# Nanobody substitutions against a DUF6883 domain

The target is a DUF6883 domain-containing protein from Entotheonella.

Target sequence: MKLPEGEKAMIPEGKLRNYCLNESHPRGRNKARVFRRALGVTADNPQLLERLIRQSAVEGDAVVLRQDAYGIYYRVELEVEGLHQRERLRTLWIIRHDEEVPRLISAFIV

Starting nanobody, numbered sequentially along the chain: EVQLVESGGGLVQAGGSLRLSCVASGIDISDDILAWYRQPPGNERDWVATIRGSRTKYADSVKGRFTVSRDNAKNTLYLQMNSLEPEDTATYYCWDVNNDIWGQGTLVTVSS

Predicted starting complex, target first:
């Protein structure tokens, strides 16, 4: 299925530069290194990753994972062309119960 | 190797208490959204509690009896379960939402 309201997906301020692409981040640095090696994307040129995340929100294969009092959690996967091979982008989203649009939790190559 | 490992389950009489632990290895879970779920025998996995930053939320059935917490220094998520009832019998799982990984579960059996 497709992520509900994916065309209106929200990427929280700083998520890409400060986490997904931050090779100095204590928890995200390995994922950020994979983005650089697999796609050539770093915090200095985040536009390709933003485009791919938005593409995943619209076109990717979505699965409902779980729900709780915060909202409904989705996993989305999209195959993308990397520098050397095809890669699989996984994005994780929440639609909060009091909101209608998906909000990005995390993104990484699997 | 990235994994979550639950422990602390066992057999307990109604009214008793248990503390479950979920220890992460291969990843740092300090700022992740973390949750406890449980699967009663023959049923689907049900939400129990979620911790996000310092904020916690609980399913109505456990509110006031269970407390979720984390110890970032030990890379560990906890579930303190008090006033246990037979209906709390289930396999308890921890979930790291940000990485979409689950533990293998720990069995809690509450006898009347």
């Amino acid at each position: 299925m497709k992520l509900p309201e994916g065309e209106k997906a929200m990427i929280p301020e700083g998520k890409l530069r400060n986490y997904c692409l931050n090779e100095s981040h204590p928890r995200g640095r390995n994922k950020a290194r994979v983005f650089r090696r697999a796609l050539g994307v770093t915090a200095d040129n985040p536009q390709l990753l933003e485009r791919l995340i938005r593409q995943s929100a619209v076109e990717g294969d979505a699965v409902v994972l779980r729900q709780d009092a915060y909202g409904i959690y989705y996993r989305v996967e999209l195959e993308v062309e990397g520098l050397h091979q095809r890669e699989r982008l996984r994005t994780l989203w929440i639609i909060r119960h009091d909101e209608e649009v998906p909000r990005l939790i995390s993104a990484f190559i699997v | 190797e990235v994994q979550l490992v639950e422990s602390g389950g066992g057999l307990v009489q109604a009214g008793g208490s248990l503390r479950l632990s979920c220890v992460a290895s291969g990843i740092d879970i300090s700022d992740d959204i973390l949750a406890w779920y449980r699967q009663p025998p023959g049923n689907e996995r049900d939400w129990v509690a979620t911790i996000r930053g310092s904020r916690t939320k609980y399913a109505d059935s456990v509110k006031g009896r269970f407390t979720v917490s984390r110890d970032n220094a030990k890379n560990t998520l906890y579930l303190q379960m008090n006033s246990l009832e037979p209906e709390d019998t289930a396999t308890y799982y921890c979930w790291d939402v940000n990485n979409d990984i689950w533990g293998q579960g720990t069995l809690v059996t509450v006898s009347s």

Nothing here is measured in an assay; all structures and effects on binding are computed predictions.

## 1. D100P

Binder D100, in CDR3, rests against target L65 and forms a salt bridge with target R75. What does proline do here?

Prediction: The loss is large, and no reliable complex emerges. Proline removes the charge and constrains the backbone, either of which could be responsible.

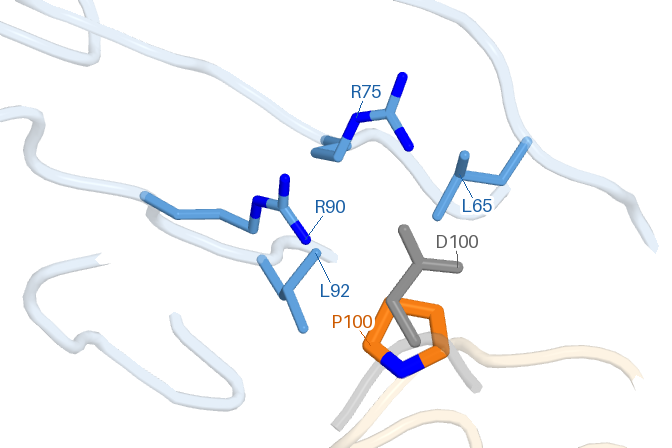
D100P overlaid on the earlier pose near target L65, R75, R90 and L92, with old side chains gray, new ones orange and target residues blue. Here and below, any dashes link polar atoms that lie close in one sampled model; only those that persist from model to model count as bonds in the text.

## 2. D31Y + W95V + N98Y

In CDR1, D31 pairs with target R27. In CDR3, W95 covers target L65, R66 and Y73, while N98 contacts target I105 and S106. How does replacing all three fare?

Prediction: The mutant ranks far lower, with an uncertain binding position. No single substitution can be blamed.

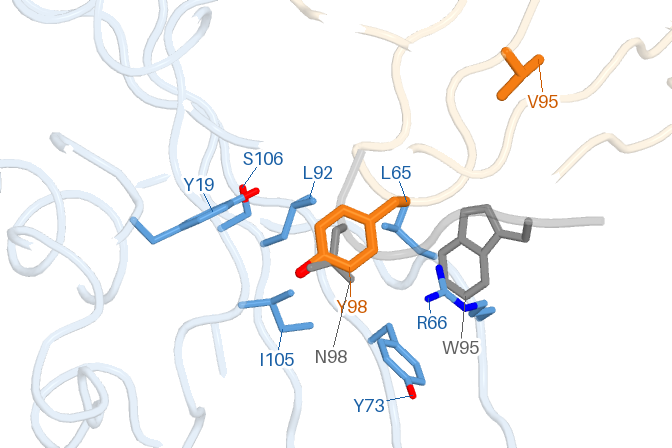
N98Y and W95V near target Y19, L65, R66, Y73 and I105.

## 3. D28T

CDR1 residue D28 lies against target R27. What follows from a neutral threonine?

Prediction: Predicted binding is improved, and this becomes the parent sequence. T28 also lies against R27, so the contacts leave the gain unexplained.

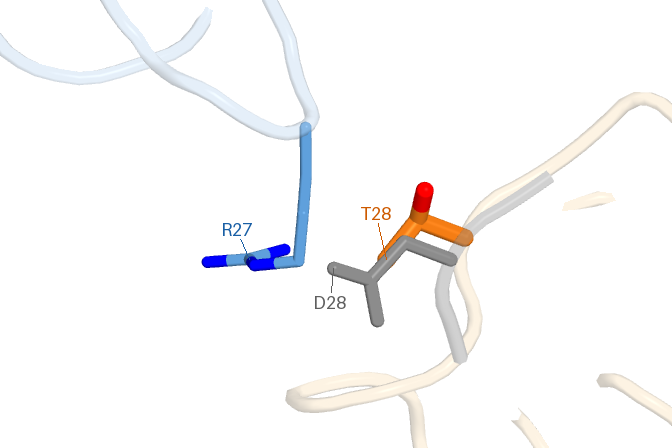
D28T beside target R27.

## 4. N98G

N98 touches target I105, and its backbone hydrogen-bonds to target S106. Does its side chain matter?

Prediction: The modelled interaction gets much weaker. Glycine keeps the backbone bond, and binder D100 gains a salt bridge with target R90, but the I105 contact disappears. The asparagine side chain probably helps seat the loop.

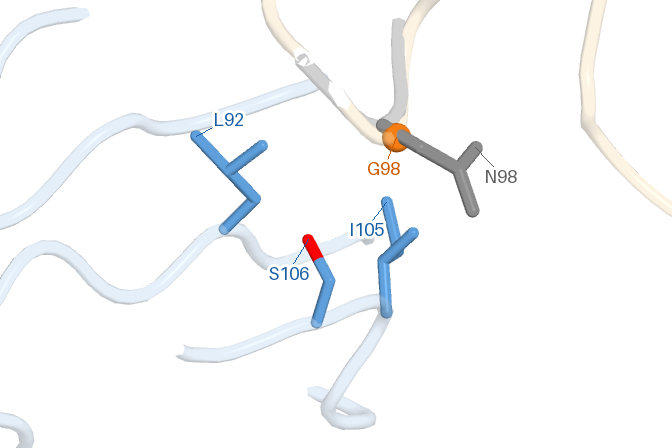
N98G near target L92, I105 and S106.

## 5. V97F

V97, in CDR3, sits against target Y73. How does an aromatic ring compare?

Prediction: This is a much poorer predicted binder. F97 reaches target L65, Y73, L92 and I105, and polar contacts form elsewhere. However, binder I33 leaves I105 and framework Y37 loses its bond to the target Q67 backbone, suggesting that the bulk displaces neighbors.

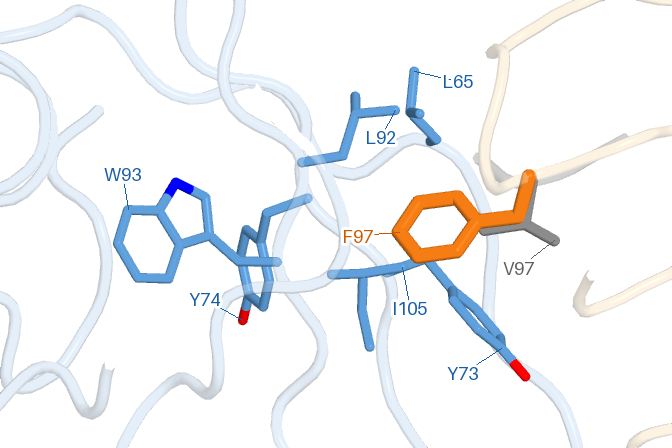
V97F among target L65, Y73, L92 and I105.

## 6. S30P + R52L + D100T

S30 (CDR1) hydrogen-bonds to target R27, and R52 (CDR2) touches target Y70 near the like-charged R96. D100 contacts target L65, L92 and R75. What if all three are replaced with neutral residues?

Prediction: A large loss follows, with no dependable pose. Removing the acid at 100 is one plausible cause, though it is not isolated.

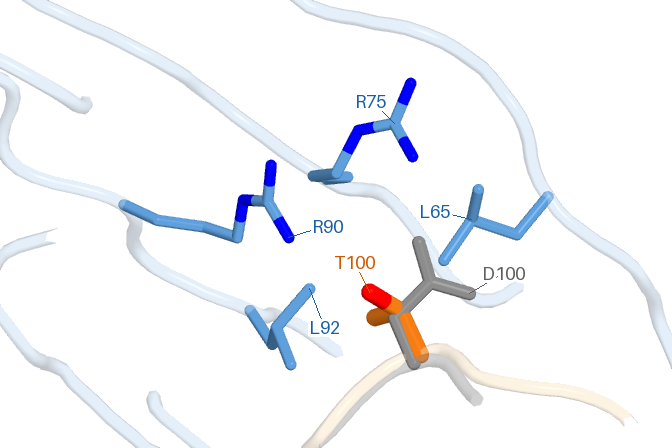
D100T overlaid on the earlier pose near target L65, R75, R90 and L92.

## 7. R52K + D100E

Binder R52 still faces target Y70 and R96, and D100 pairs with target R75. What happens when both keep their charge but change shape?

Prediction: The mutant ranks higher and becomes the parent sequence. K52 keeps the same neighbors, while E100 bridges both target R75 and R90, so its longer reach may explain the gain. Binder D31 shifts from target R27 to Y19, which binder D32 now hydrogen-bonds.

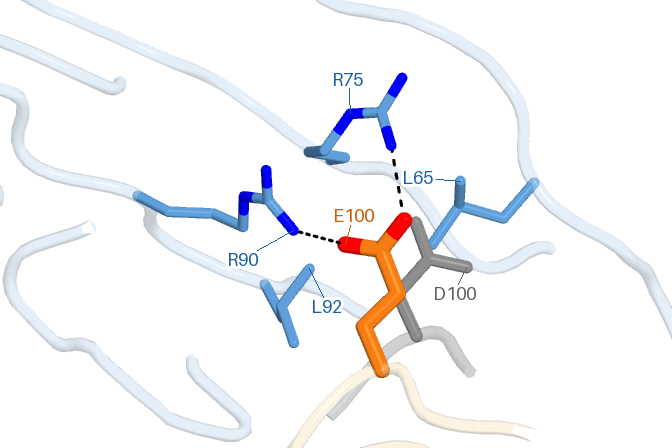
D100E with target L65, R75, R90 and L92.

## 8. T28D + K52E + N99D

T28 now touches target H25, K52 sits near target R96, and N99 (CDR3) hydrogen-bonds to target K31. How do three acids fare?

Prediction: The modelled interaction gets stronger, giving a new parent sequence. The restored D28 pairs with target R27 and hydrogen-bonds to H25. E52 pairs with R96 and hydrogen-bonds to target Y70, while D99 pairs with K31. Charge complementarity probably helps, but the credit cannot be divided.

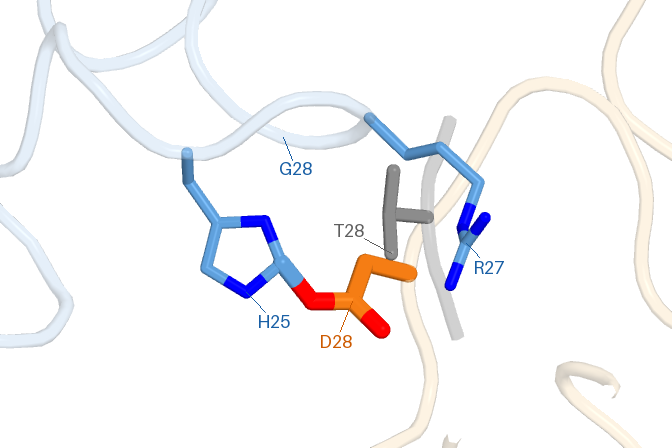
T28D near target H25, R27 and G28.

## 9. D28V + D32V

In CDR1, D28 engages target H25 and R27, and D32 hydrogen-bonds to target Y19. What does valine do at both positions?

Prediction: Predicted binding is reduced. The valines only graze the target, and binder I33 loses target Y73 and I94. The missing polar bonds may loosen CDR1.

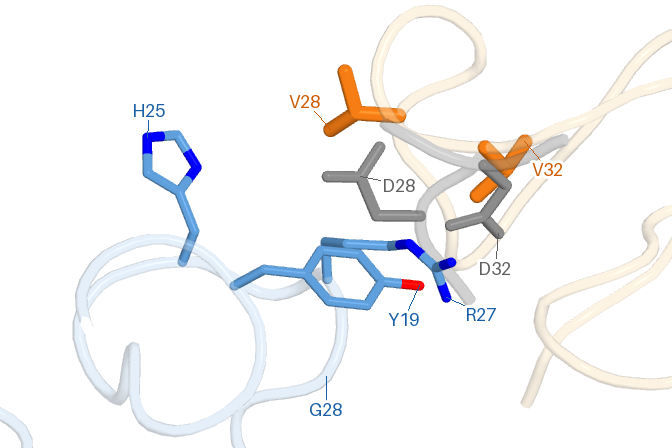
D28V and D32V near target Y19, H25 and R27.

## 10. D28S + T50V + D99G

D28 and D99 pair with target R27 and K31 respectively, while T50 (CDR2) touches target Y70. How does this combination rank?

Prediction: It ranks far lower. V50 stays on Y70, but S28 merely brushes R27 and G99 makes no lasting contact. Losing both salt bridges is the likely cost.

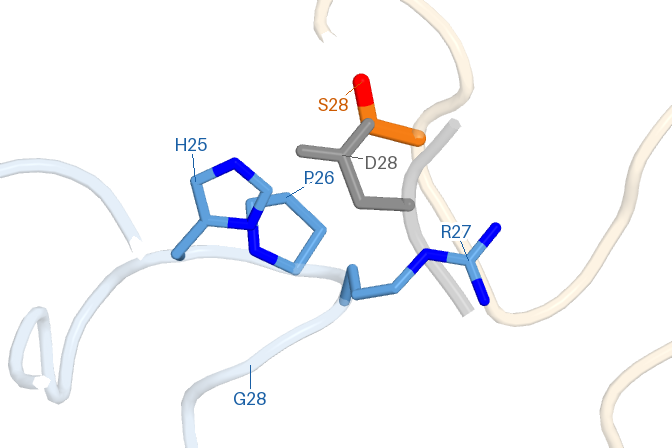
D28S near target H25, P26 and R27.

## 11. S30D + D31N + E52D

S30 now has no stable partner, D31 touches target Y19, and E52 engages target Y70 and R96. What effect do these polar swaps have?

Prediction: Predicted binding is essentially unchanged, and the parent sequence stays. D52 keeps the same contacts, while neither D30 nor N31 holds on to the target. Either acid seems able to serve at 52.

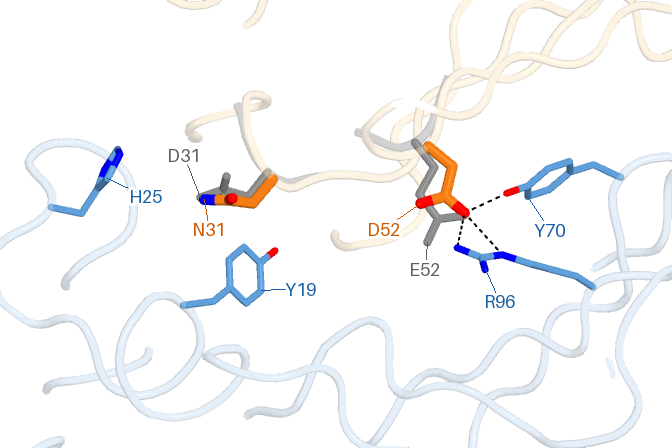
E52D and D31N near target Y19, H25, Y70 and R96.

## 12. E100Y

E100 lies against target L65 and L92 and pairs with target R75 and R90. What does tyrosine offer?

Prediction: The result is a predicted loss. Y100 retains only the L65 contact, and its ring apparently cannot make up for the salt bridges.

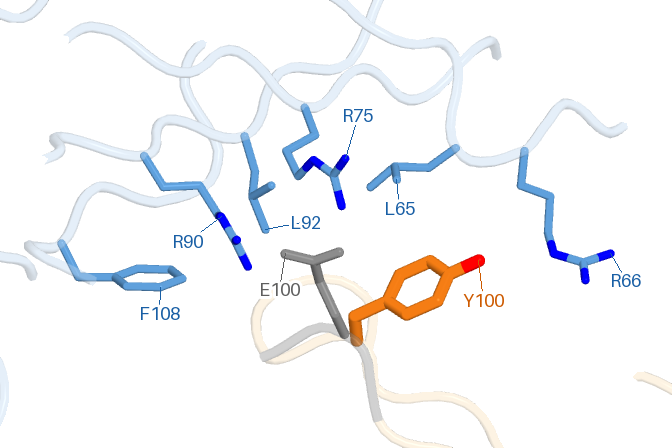
E100Y near target L65, R75, R90 and L92.

## 13. D31N + I33Y + R55E

D31 touches target Y19, and I33 (CDR1) meets target Y73, I94 and I105. R55 (CDR2) contacts target Y70 and R96 and pairs with target D98. How does changing them together fare?

Prediction: The mutant is a poorer predicted binder. N31 and Y33 keep their neighbors, and Y33 adds a hydrogen bond to R96. E55 stays on Y70 but gives up the D98 salt bridge, which may outweigh that addition.

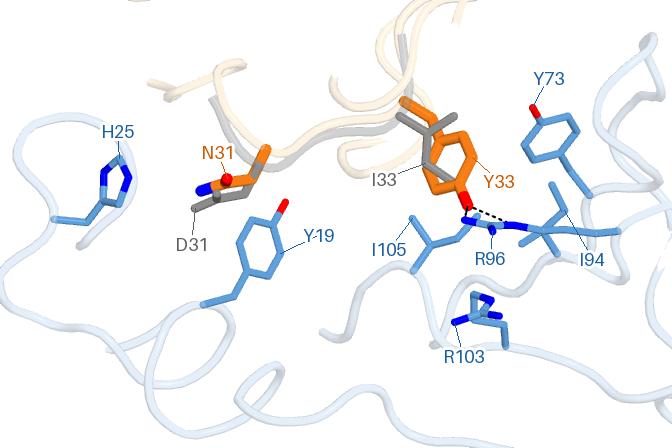
I33Y and D31N near target Y19, Y73, I94, R96 and I105.

## 14. G26N + D32L + R55V

G26 (CDR1) skims target R27, D32 hydrogen-bonds to target Y19, and R55 bonds to target Y70 and D98. What follows from replacing them?

Prediction: Predicted binding is greatly reduced, and the model cannot place the nanobody with confidence. Lost polar partners at 32 and 55 may contribute, as may the loss of glycine's flexibility.

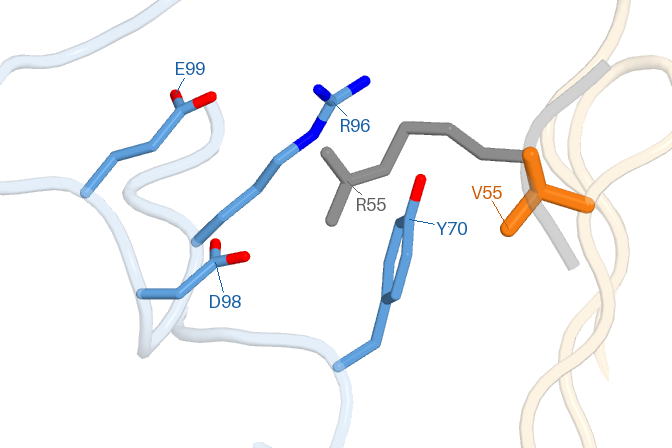
R55V near target Y70, R96, D98 and E99.

## 15. E52D + V97L + D99N

E52 pairs with target R96, V97 touches target Y73 and I105, and D99 pairs with target K31. Do conservative substitutions matter?

Prediction: The modelled interaction gets weaker. D52 and L97 keep their partners, but N99 offers K31 only a hydrogen bond. Since mutant 11 tolerates E52D, the lost charge or bulkier leucine is the likelier cause.

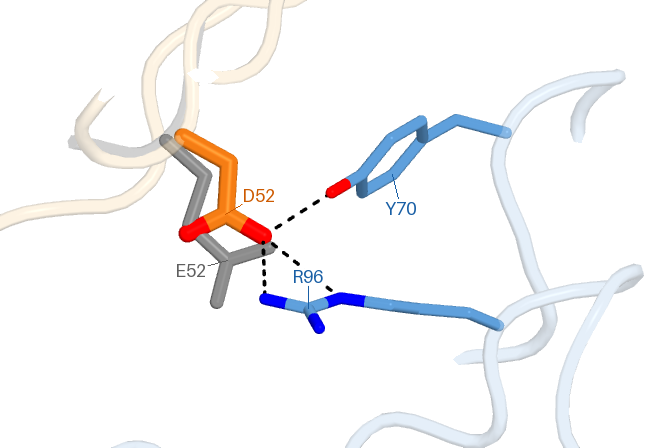
E52D beside target Y70 and R96.

## 16. I27K + N98K

Binder I27 (CDR1) grazes target R27, while N98 now hydrogen-bonds to target Y19, I105 and S106. How do two lysines fare?

Prediction: The predicted loss is large. K27 finds no stable partner, and K98 abandons those bonds and sits near target K31. Repulsion may compound the loss of asparagine's fit.

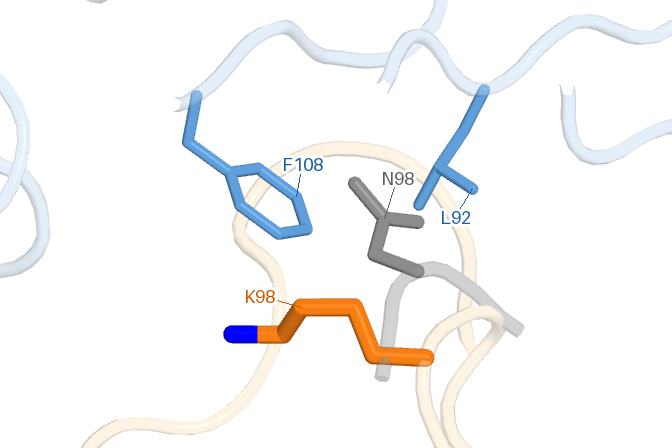
N98K near target L92 and F108, with the old binder overlaid on the new pose.

## 17. D32H

D32 hydrogen-bonds to target Y19. What changes with histidine?

Prediction: The mutant ranks about level, so the parent sequence is kept. H32 preserves the bond and leans on Y19, suggesting that hydrogen bonding matters more here than charge.

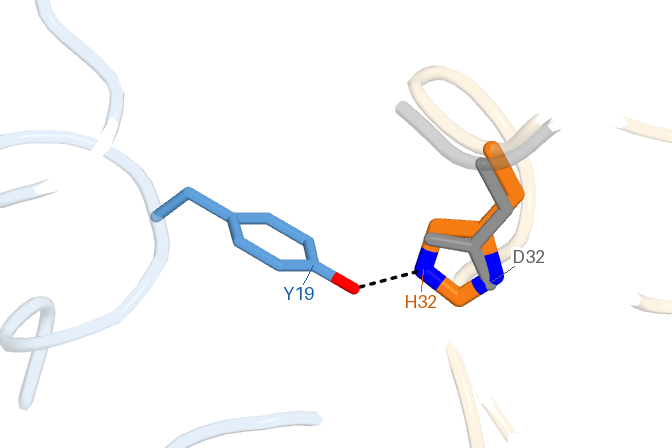
D32H beside target Y19.

## 18. N98D

N98 bonds to target Y19, the I105 backbone and S106. How does the similarly shaped aspartate compare?

Prediction: Predicted binding is reduced. Binder D98 still touches I105 and keeps its backbone bond to S106, but loses the other hydrogen bonds. Aspartate lacks the amide donor, which probably matters here.

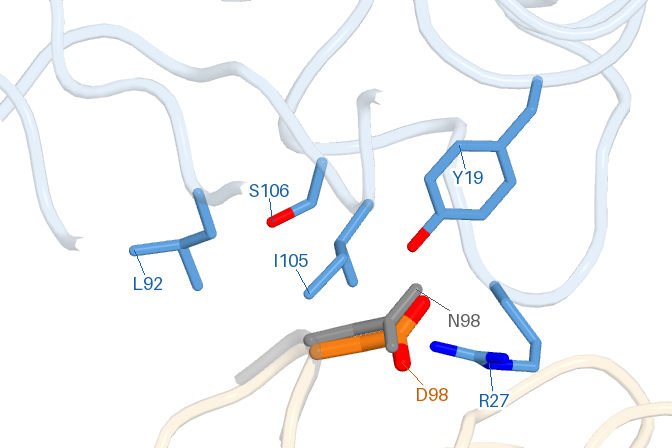
N98D near target Y19, I105 and S106.

## What the predictions favor

The best design is mutant 8, which differs from the start by R52E + N99D + D100E. It is a far better predicted binder, with a confidently modelled interface.

Final sequence: EVQLVESGGGLVQAGGSLRLSCVASGIDISDDILAWYRQPPGNERDWVATIEGSRTKYADSVKGRFTVSRDNAKNTLYLQMNSLEPEDTATYYCWDVNDEIWGQGTLVTVSS

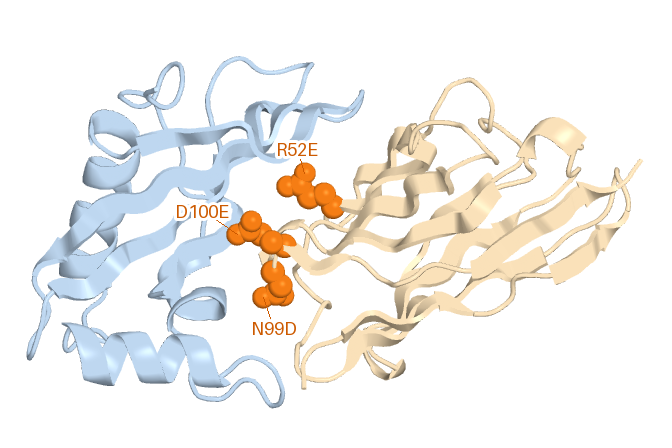
The final complex, with the target pale blue, the binder pale orange and side chains that differ from the start as orange spheres.

The predictions favor acids facing the target's basic residues: binder E100 against R75 and R90, D99 against K31, and glutamate or aspartate at 52 against R96. Binder D28 suits target H25 and R27 in this design, although threonine ranks higher in the starting context. Binder R55 supplies the opposite charge for target D98.

Around target Y19, the predictions favor asparagine at binder position 98 and a hydrogen-bonding side chain at 32. Compact I33 and V97 cover target Y73 and I105, while binder Y37, W47, W95 and W102 rest along target R66, D68, Y70 and Y73.

The changes to avoid are replacing N98, enlarging V97, removing the acid at 100 and stripping several polar contacts at once. Extra contacts alone do not ensure a predicted gain.